How does an antibody grip a site made almost entirely of β-strands? The target, a cellulose binding domain-containing protein from an uncultured Acetatifactor species, presents exposed tryptophans and valines among polar and charged side chains. A binder has to cover the greasy patches while compensating the polar groups for the water they lose.

Target sequence: MVTAKVVTSWESGGATYFQYDLTLSNETDTRQDGWTIRLTFSSDITLQNGWNGNYEVNGNVLTISSMDYNAKIEKGGSVDDVGFVIQTDADCTLGN

Starting antibody Fv: VH: EVKLLESGPGLVQPSQTLSLTCTVSGFPSEFLVISWVRQPPGKGLEWIAAIFFMDHAKYNSALKSRLSINRDTSKSQVFLKMNSLQTEDTAIYFCTRLTIFRGFGYWGPGTMVTVSS VL: DIQMTQSPPSLSASLGDKVTITCQASQDIDKFLAWYQQKPGKAPRQLIRYASTLSLGTPSRFSGSGSGRDFSFSISNVASEDIASYYCLQYDDDPTFGAGTKLEIK

Predicted complex (target, then binder):
């Protein structure tokens, strides 16, 4: 299960920025080995930076995949230090 | 593993400027949200400042006119300055890391600052 | 600023008791609340994060519950090593701590 939360937002140089943190929990009864997340926003985004993941942007879709060091998630475990900063329109929101 | 270590002057006089350093290891400091929390002797914990990505900063509203927080990523250090010190600023100052799903999970051991004439 | 009202300010318990500490937020903070234990001369130690998730190494006799504005922290089977001050922290917005609860064993 993936949960995302805005950590903070700000304006700079006429652009809007959002910093997000993510948590990924393994709610299955088996160890997970490798993960991919797709986040769909209400408008196109530009990635400023991201950490603890491999990031790809296609328009309004941000795809995040595991690094070697955080690919394995034990039963009942979580990865909760994945995060990124995006540049957006001021009213851009994360969808379902 | 993220490790945090504070350093500071120990004893300072009223009206002087406090300069504190948090040295970060175990992860690139530019991606960490680093906060300062203080605790006067015998009293509770008070958050005072945080630095985010792209050096975006936030401050405790009661103190913000006297505070600045900066970072030098090449040295993996975060700096806090507090102007116009008063005896009420006597406290242990902690450097801590914030993540939204853990809160303050990583703490330095703290550094004591005494403001006295 | 979000204000945290923590109760009680102090507590005296016998070994083996169950004790409960509460925190009330001035606005909805979802589950972005943590509980800390602090012994004299030490940095705070996080016991619970995200309202109810035990932090690594936290004994199961510690628990947390709540969401929104009202939160509880409990210690079952209080032991002598639990003598400490306890603080809640909201981190939904600019972080704020509760005023603390000092636990003593009688």
């Amino acid at each position: 299960m993936v949960t995302a939360k805005v950590v903070t937002s700000w304006e700079s140089g006429g652009a809007t920025y959002f910093q997000y943190d993510l948590t990924l929990s393994n709610e299955t009864d088996t160890r997970q080995d490798g993960w991919t997340i797709r986040l769909t926003f209400s408008s196109d985004i530009t990635l400023q930076n991201g950490w603890n993941g491999n990031y790809e942007v296609n328009g309004n879709v941000l795809t995040i995949s595991s690094m070697d060091y955080n690919a394995k998630i034990e039963k009942g475990g979580s990865v909760d230090d994945v995060g990124f900063v995006i540049q957006t329109d001021a009213d851009c929101t994360l969808g379902n | 593993e993220v490790k945090l270590l504070e350093s500071g002057p120990g004893l300072v006089q009223p009206s002087q400027t406090l300069s504190l350093t948090c040295t970060v290891s175990g992860f690139p400091s530019e991606f960490l949200v680093i906060s300062w929390v203080r605790q006067p002797p015998g009293k509770g914990l008070e958050w005072i400042a945080a630095i985010f990505f792209m050096d975006h900063a936030k401050y405790n509203s009661a103190l913000k006119s006297r505070l600045s927080i900066n970072r030098d990523t090449s040295k993996s250090q975060v700096f806090l300055k507090m102007n116009s010190l008063q005896t009420e600023d006597t406290a242990i100052y902690f450097c801590t890391r914030l993540t939204i799903f853990r809160g303050f999970g990583y703490w330095g051991p703290g550094t004591m600052v005494t403001v006295s004439s | 600023d979000i204000q945290m009202t923590q109760s009680p300010p102090s507590l005296s318990a016998s070994l083996g008791d169950k004790v409960t500490i509460t925190c009330q937020a001035s606005q909805d903070i979802d589950k972005f609340l943590a509980w800390y234990q602090q012994k004299p001369g030490k940095a705070p130690r996080q016991l619970i994060r995200y309202a109810s998730t035990l932090s690594l190494g936290t004994p199961s006799r510690f628990s947390g519950s709540g969401s929104g504005r009202d939160f509880s922290f409990s210690i079952s089977n209080v032991a002598s090593e639990d003598i400490a001050s306890y603080y809640c922290l909201q981190y939904d917005d600019d972080p704020t701590f509760g005023a603390g609860t000092k636990l003593e064993i009688k």

Heavy-chain residues carry H:, light-chain residues L:, and target residues no prefix; numbering is sequential along each chain. All structures and outcomes here come from prediction, with no affinity ever measured. Each round modifies the parent, the best design so far.

What happens with H:Phe27Lys + H:Arg102Ser? In CDR-H1, H:Phe27 rests on Asn52; in CDR-H3, H:Arg102 forms a salt bridge with Asp80.

Result: The variant is less likely to bind, by the model. The lysine pairs with Asp81, while the serine finds no steady partner. The new salt bridge apparently cannot repay the lost bridge and ring packing.

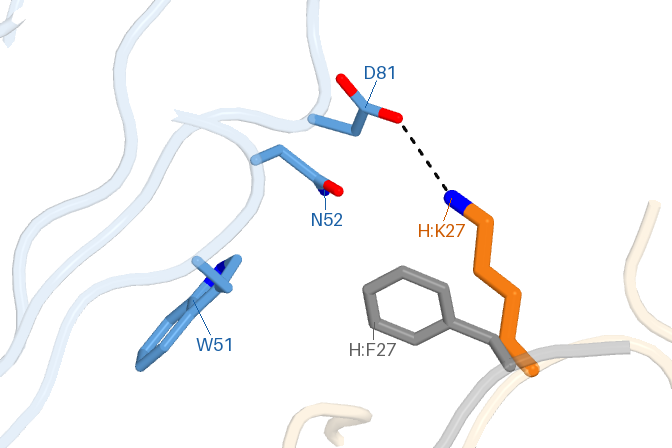
H:Phe27Lys near Trp51, Asn52 and Asp81, with the old side chain gray, the new one orange and target residues blue. Throughout, dashed lines are the polar contacts of just the one model drawn; the discussion ignores those that don't recur across predictions.

What about H:Leu32Gly + H:Leu98Phe? Neither leucine, in CDR-H1 and CDR-H3 respectively, touches the target steadily.

Result: This pair is superior by the score and becomes the parent. H:Phe98 only grazes Val7, and the glycine makes no contact. Elsewhere, H:His56 gains a hydrogen bond to Thr8 and H:Arg102 a bridge to Asp81. H:Phe53 swaps its backbone hydrogen bond to Gln19 for packing, and both it and H:Phe31 leave Asn49. The benefit may come indirectly, from resettled loops.

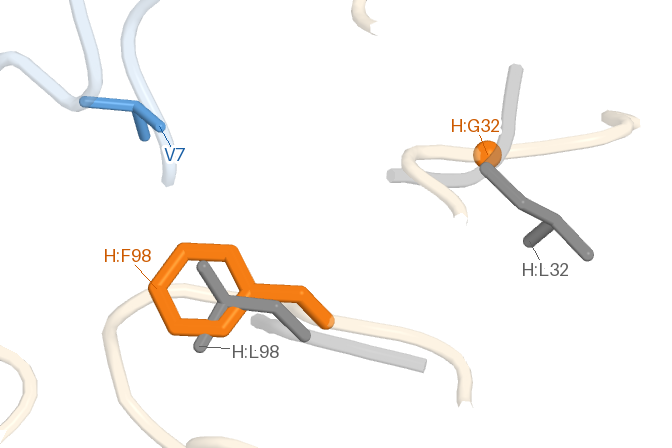
H:Leu98Phe and H:Leu32Gly, shown with Val7.

How does H:His56Thr + L:Arg49Ser fare? The CDR-H2 histidine bonds to Thr8 and lies against Trp10, and the framework arginine pairs with Asp80.

Result: By the model, binding is less likely. The threonine loses steady contact and the serine merely brushes Asp80. The pose shifts, bringing H:Phe31 onto Gln19, Asn49 and Val85 while H:Phe53 and H:Met54 give up packing. Both replacements seem too short for their predecessors' jobs.

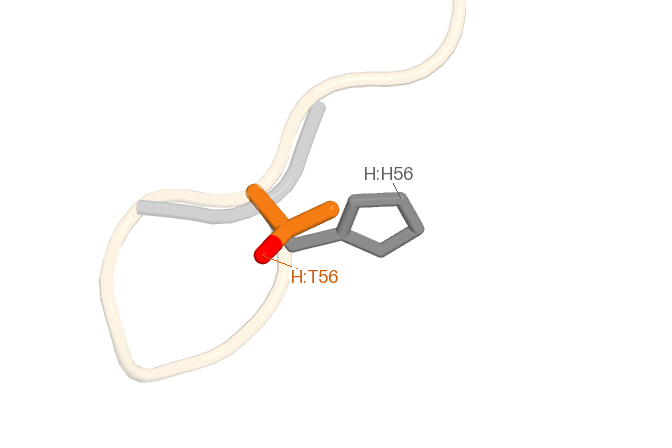
H:His56Thr, with the old binder laid onto the new pose and no target residue near enough to draw.

Where does H:Phe52Val + L:Asp92Thr lead? H:Phe52 in CDR-H2 covers Val7 and Thr8, and L:Asp92 in CDR-L3 pairs with Lys5.

Result: The design is far inferior by the score. Valine reaches Thr8 and Trp10 but leaves Val7, and threonine has no steady contact. H:Phe53 slides from Gln19 and Trp51 to Gln48 and Asn49, and H:His56 loses its hydrogen bond. Lost hydrophobic cover and lost charge pairing could both contribute.

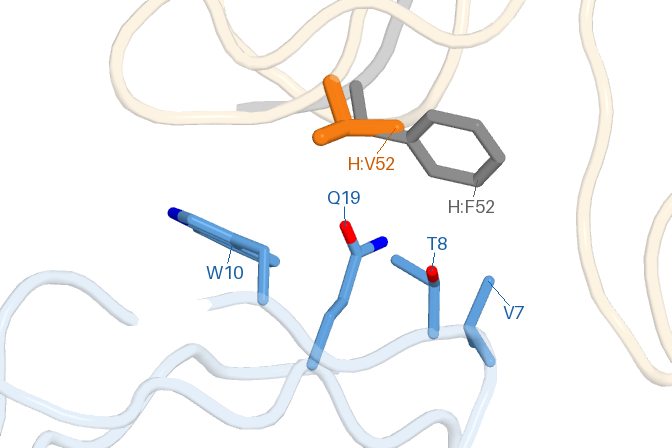
H:Phe52Val beside Val7, Thr8, Trp10 and Gln19.

Now consider H:Phe53Leu + H:Ile100Asn + L:Asp92Ser. H:Phe53 sits on Gln19, Trp51 and Val85. H:Ile100 in CDR-H3 touches Lys5, Val7 and Asp21, bonding to the last through its backbone, and L:Asp92 pairs with Lys5. What follows?

Result: The model makes this variant much less likely to bind. Leucine and asparagine retain the old contacts, and asparagine adds hydrogen bonds to the Lys5 and Val6 backbone. Serine holds Lys5 only by a backbone hydrogen bond, and H:Phe101 slips off that lysine. Neutral bonds may be poor substitutes for the salt bridge, though no substitution is isolated.

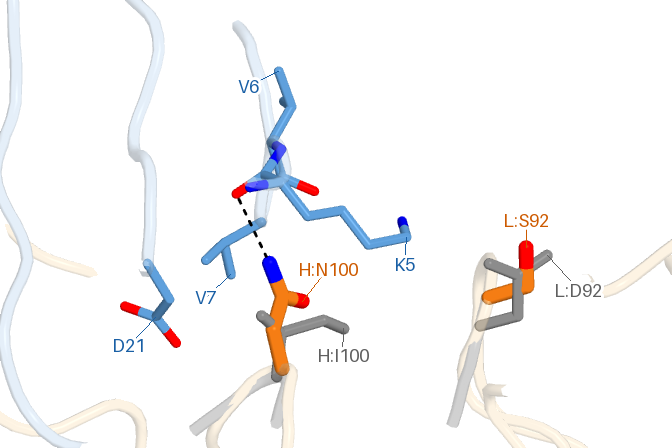
H:Ile100Asn and L:Asp92Ser with Lys5, Val6, Val7 and Asp21.

What should we expect from H:Val33Ile + H:Phe98Asn? The CDR-H1 valine grazes Gln19, and the phenylalanine grazes Val7.

Result: By the score, it is greatly inferior. Isoleucine brushes Val7 and Gln19, and asparagine has no steady partner. These small contact changes do not explain the drop; packing within the antibody may suffer.

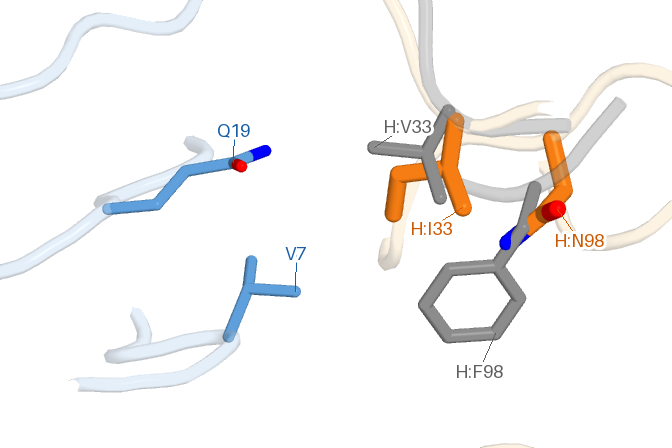
H:Val33Ile and H:Phe98Asn near Val7 and Gln19.

What does H:Pro28Ser + L:Arg49Tyr do? The CDR-H1 proline has no steady target contact, while the arginine bridges to Asp80.

Result: Binding becomes less likely, by the model. Serine stays off the target, tyrosine hydrogen-bonds to Asp80, and H:Arg102 loses Asp81. As with serine at L:49, a neutral group probably serves this acidic patch less well than a cation.

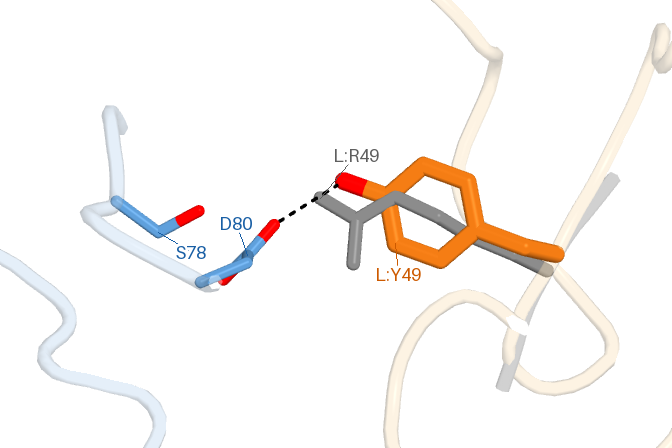
L:Arg49Tyr beside Ser78 and Asp80.

And H:Lys58Arg + H:Phe98Tyr + H:Arg102Thr? The CDR-H2 lysine brushes Thr8, the phenylalanine brushes Val7, and the arginine pairs with Asp80 and Asp81.

Result: The score ranks this combination inferior. H:Arg58 and H:Tyr98 keep the same faint contacts, but threonine scarcely reaches Asp80. The missing salt bridges are the likeliest cause, consistent with the earlier serine at H:102.

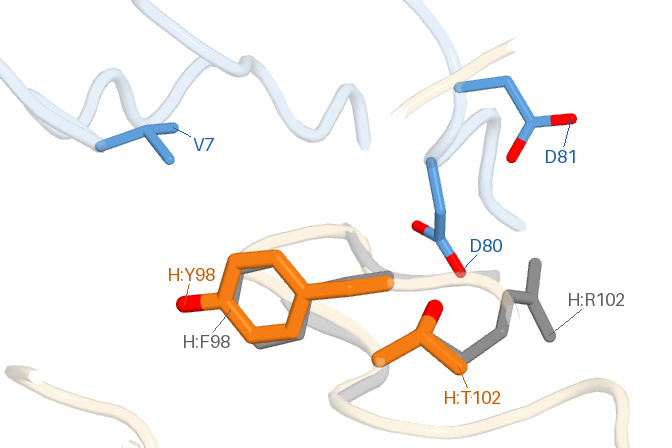
H:Arg102Thr and H:Phe98Tyr with Val7, Asp80 and Asp81.

How about H:Pro28Ile + H:Ile100Tyr? The proline stands clear of the target, while H:Ile100 contacts Lys5, Val7 and Asp21.

Result: This design is far less likely to bind, by the model. H:Ile28 gains no partner. Tyrosine keeps Lys5 and Asp21, backbone bond included, but loses Val7. Its ring may fit poorly here, or removing proline may unsettle CDR-H1.

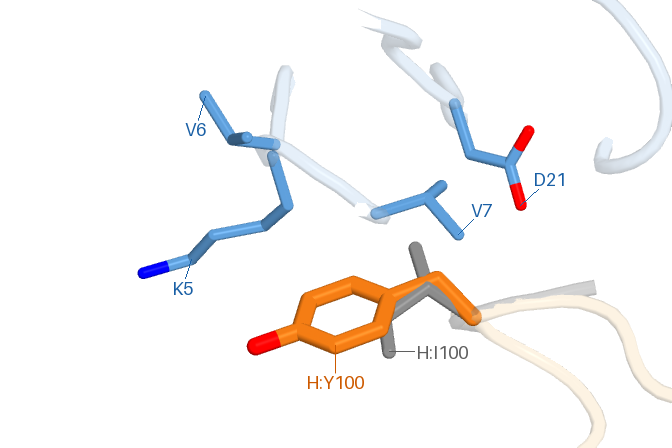
H:Ile100Tyr among Lys5, Val6, Val7 and Asp21.

What comes of H:Ser29Ile + H:Lys58Arg + L:Phe32Glu? The CDR-H1 serine has no steady contact, the lysine skims Thr8, and the CDR-L1 phenylalanine leans on Lys5.

Result: It proves inferior by the score. The heavy-chain replacements add no contacts, while glutamate and L:Asp30 both form salt bridges with Lys5. However, H:Phe53 moves off Trp51 toward Asn49, exchanging Gln19 packing for a backbone bond, and H:His56 loses its Thr8 bond. Extra charge around Lys5 seems not to offset that rearrangement.

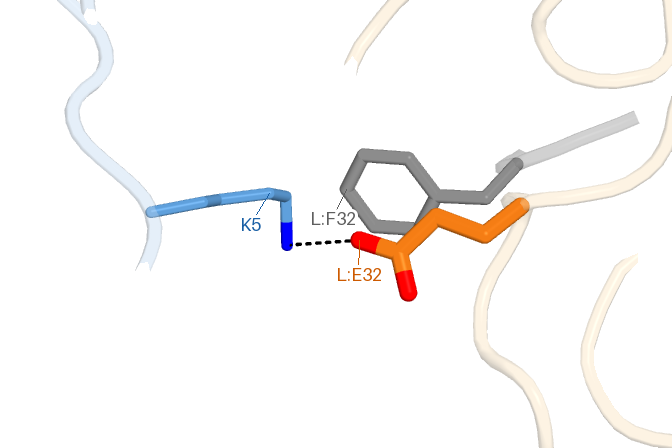
L:Phe32Glu next to Lys5.

Take H:Arg97His + H:Phe101Leu, both in CDR-H3. The arginine just reaches Asp81, and the phenylalanine spans Thr3, Lys5, Asp21, Leu22 and Thr23. What is the effect?

Result: The modelled likelihood of binding falls sharply. Histidine makes no steady contact, leucine retains only Leu22 and Thr23, and the H:His56 bond to Thr8 disappears. A branched aliphatic group apparently cannot span neighboring strands as a flat ring does.

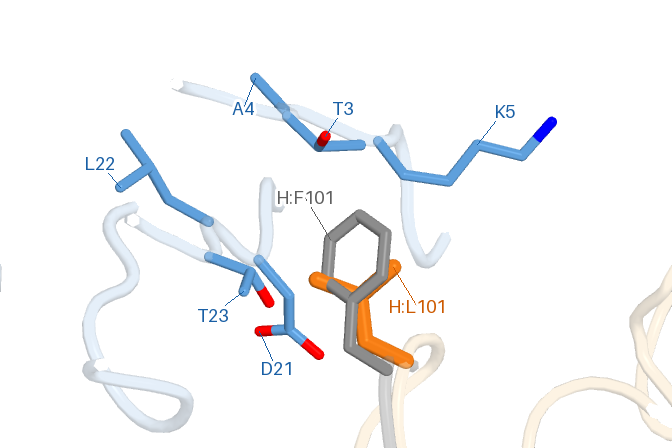
H:Phe101Leu with Thr3, Ala4, Lys5, Asp21, Leu22 and Thr23.

What of H:Ser29His + H:Phe101Asn? Again the serine has no steady partner, and the ring lies across the strands bearing Lys5 and Asp21.

Result: The pair is much inferior by the score. Histidine meets Tyr69, and asparagine bonds to Thr23 and touches Asp80, abandoning the ring's other partners. The L:Arg49 bridge to Asp80, the H:Arg102 bridge to Asp81 and the H:His56 hydrogen bond all go. A small amide probably leaves too much surface uncovered.

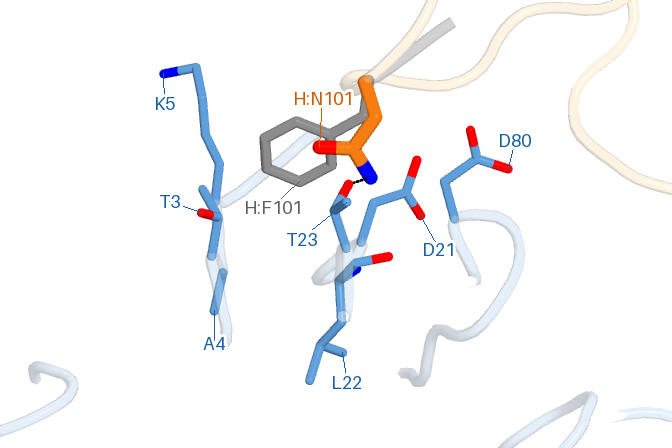
H:Phe101Asn with Thr3, Ala4, Lys5, Asp21, Leu22, Thr23 and Asp80.

How does the model treat H:Phe98Tyr + H:Phe101Asp + L:Arg49Tyr? In the parent, these residues respectively graze Val7, cover the patch around Asp21 and pair with Asp80.

Result: It finds binding far less likely and yields no reliable pose, so new contacts cannot be read. Plausibly, replacing the ring with a carboxylate near Asp21 and Asp80 brings repulsion just as a countercharge is removed.

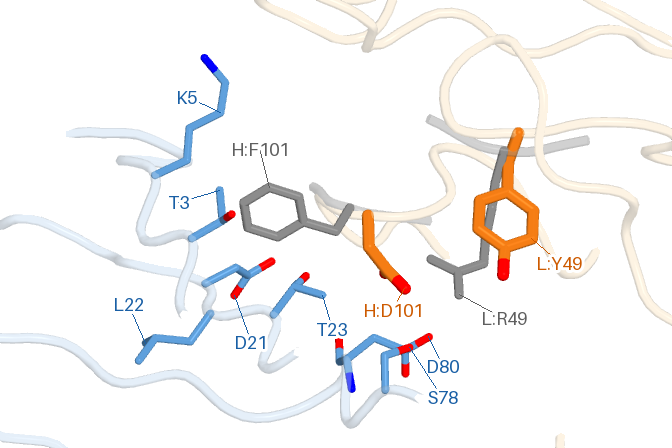
H:Phe101Asp and L:Arg49Tyr with Thr3, Lys5, Asp21, Leu22, Thr23, Ser78 and Asp80.

What happens with H:Phe101Trp + L:Leu33Phe? H:Phe101 covers the same strand patch, and the CDR-L1 leucine has no steady target contact.

Result: The design is more likely to bind, by the model, and replaces the parent. Tryptophan keeps the ring's partners and adds a hydrogen bond to the Asp21 backbone, while H:Ser29 reaches Trp51. The indole plausibly combines broad cover with a well-placed donor, though L:Phe33, still off the target, may help indirectly.

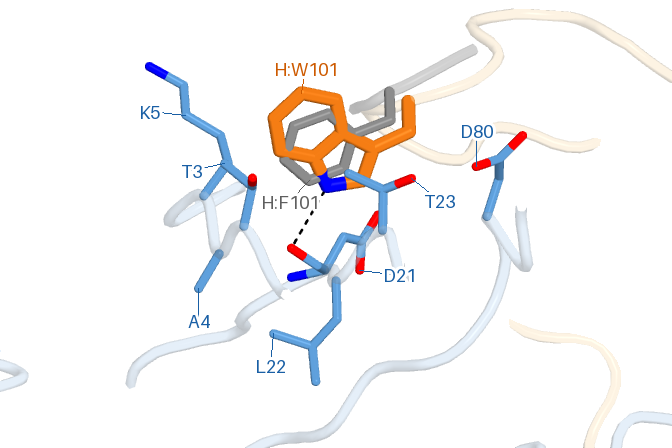
H:Phe101Trp with Thr3, Ala4, Lys5, Asp21, Leu22, Thr23 and Asp80.

And what about H:Lys58Arg + H:Ile100Gly + H:Trp101Phe? The lysine grazes Thr8, the isoleucine touches Lys5, Val7 and Asp21, and the tryptophan covers its patch while bonding to the Asp21 backbone.

Result: By the score, this variant is superior, and it becomes the parent. H:Arg58 has no steady contact, and glycine keeps only the backbone bond to Asp21. Phenylalanine gives up the indole's bond but extends to Ala4. H:Arg102 bridges to Asp80, L:Asp92 adds a backbone bond to Lys5, and H:Ser29 leaves Trp51. Glycine may let the loop settle closer, which would suggest that H:100 matters chiefly for its backbone.

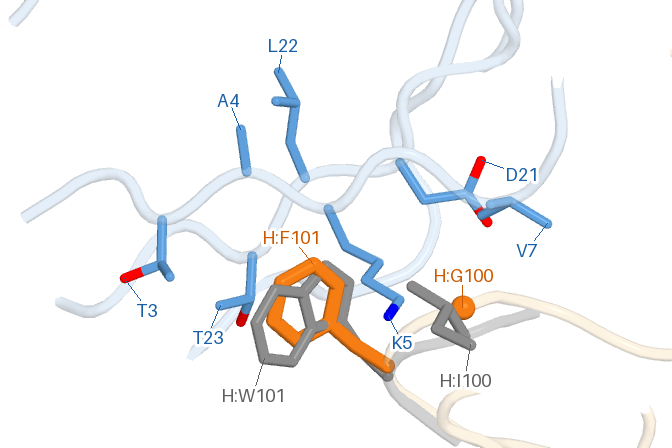
H:Trp101Phe and H:Ile100Gly with Thr3, Ala4, Lys5, Val7, Asp21, Leu22 and Thr23.

This design is the overall best, with a confidently predicted interface, and is far superior to the start by the score. It carries H:Leu32Gly + H:Lys58Arg + H:Ile100Gly + H:Leu98Phe + L:Leu33Phe.

Final sequence: VH: EVKLLESGPGLVQPSQTLSLTCTVSGFPSEFGVISWVRQPPGKGLEWIAAIFFMDHARYNSALKSRLSINRDTSKSQVFLKMNSLQTEDTAIYFCTRFTGFRGFGYWGPGTMVTVSS VL: DIQMTQSPPSLSASLGDKVTITCQASQDIDKFFAWYQQKPGKAPRQLIRYASTLSLGTPSRFSGSGSGRDFSFSISNVASEDIASYYCLQYDDDPTFGAGTKLEIK

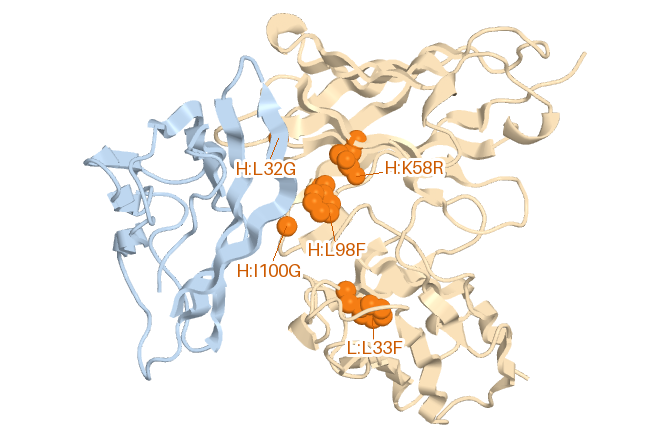
The final complex, with the target pale blue, the binder pale orange and side chains that differ from the start as orange spheres.

So what does this target want? Every round combines substitutions, so individual assignments remain inferences. The predictions favor an aromatic ring at H:101, phenylalanine or tryptophan, across the strands bearing Lys5 and Asp21. Beside it they favor a backbone hydrogen bond from H:100, where glycine suffices. In CDR-H2, they retain H:Phe52 on Val7 and Thr8, H:Phe53 on Asn49, Trp51 and Val85, H:Met54 on Trp10 and Tyr17, and H:His56 on Thr8 and Trp10. They also favor matched charges: H:Arg102 and L:Arg49 at Asp80, and L:Asp92 at Lys5, with L:Phe32 packed alongside.

The predictions disfavor neutralizing those charged residues, shrinking the contact rings, and placing asparagine or tyrosine at H:100 or H:98. Nor do they reliably reward added salt bridges or hydrogen bonds when existing contacts are lost in exchange.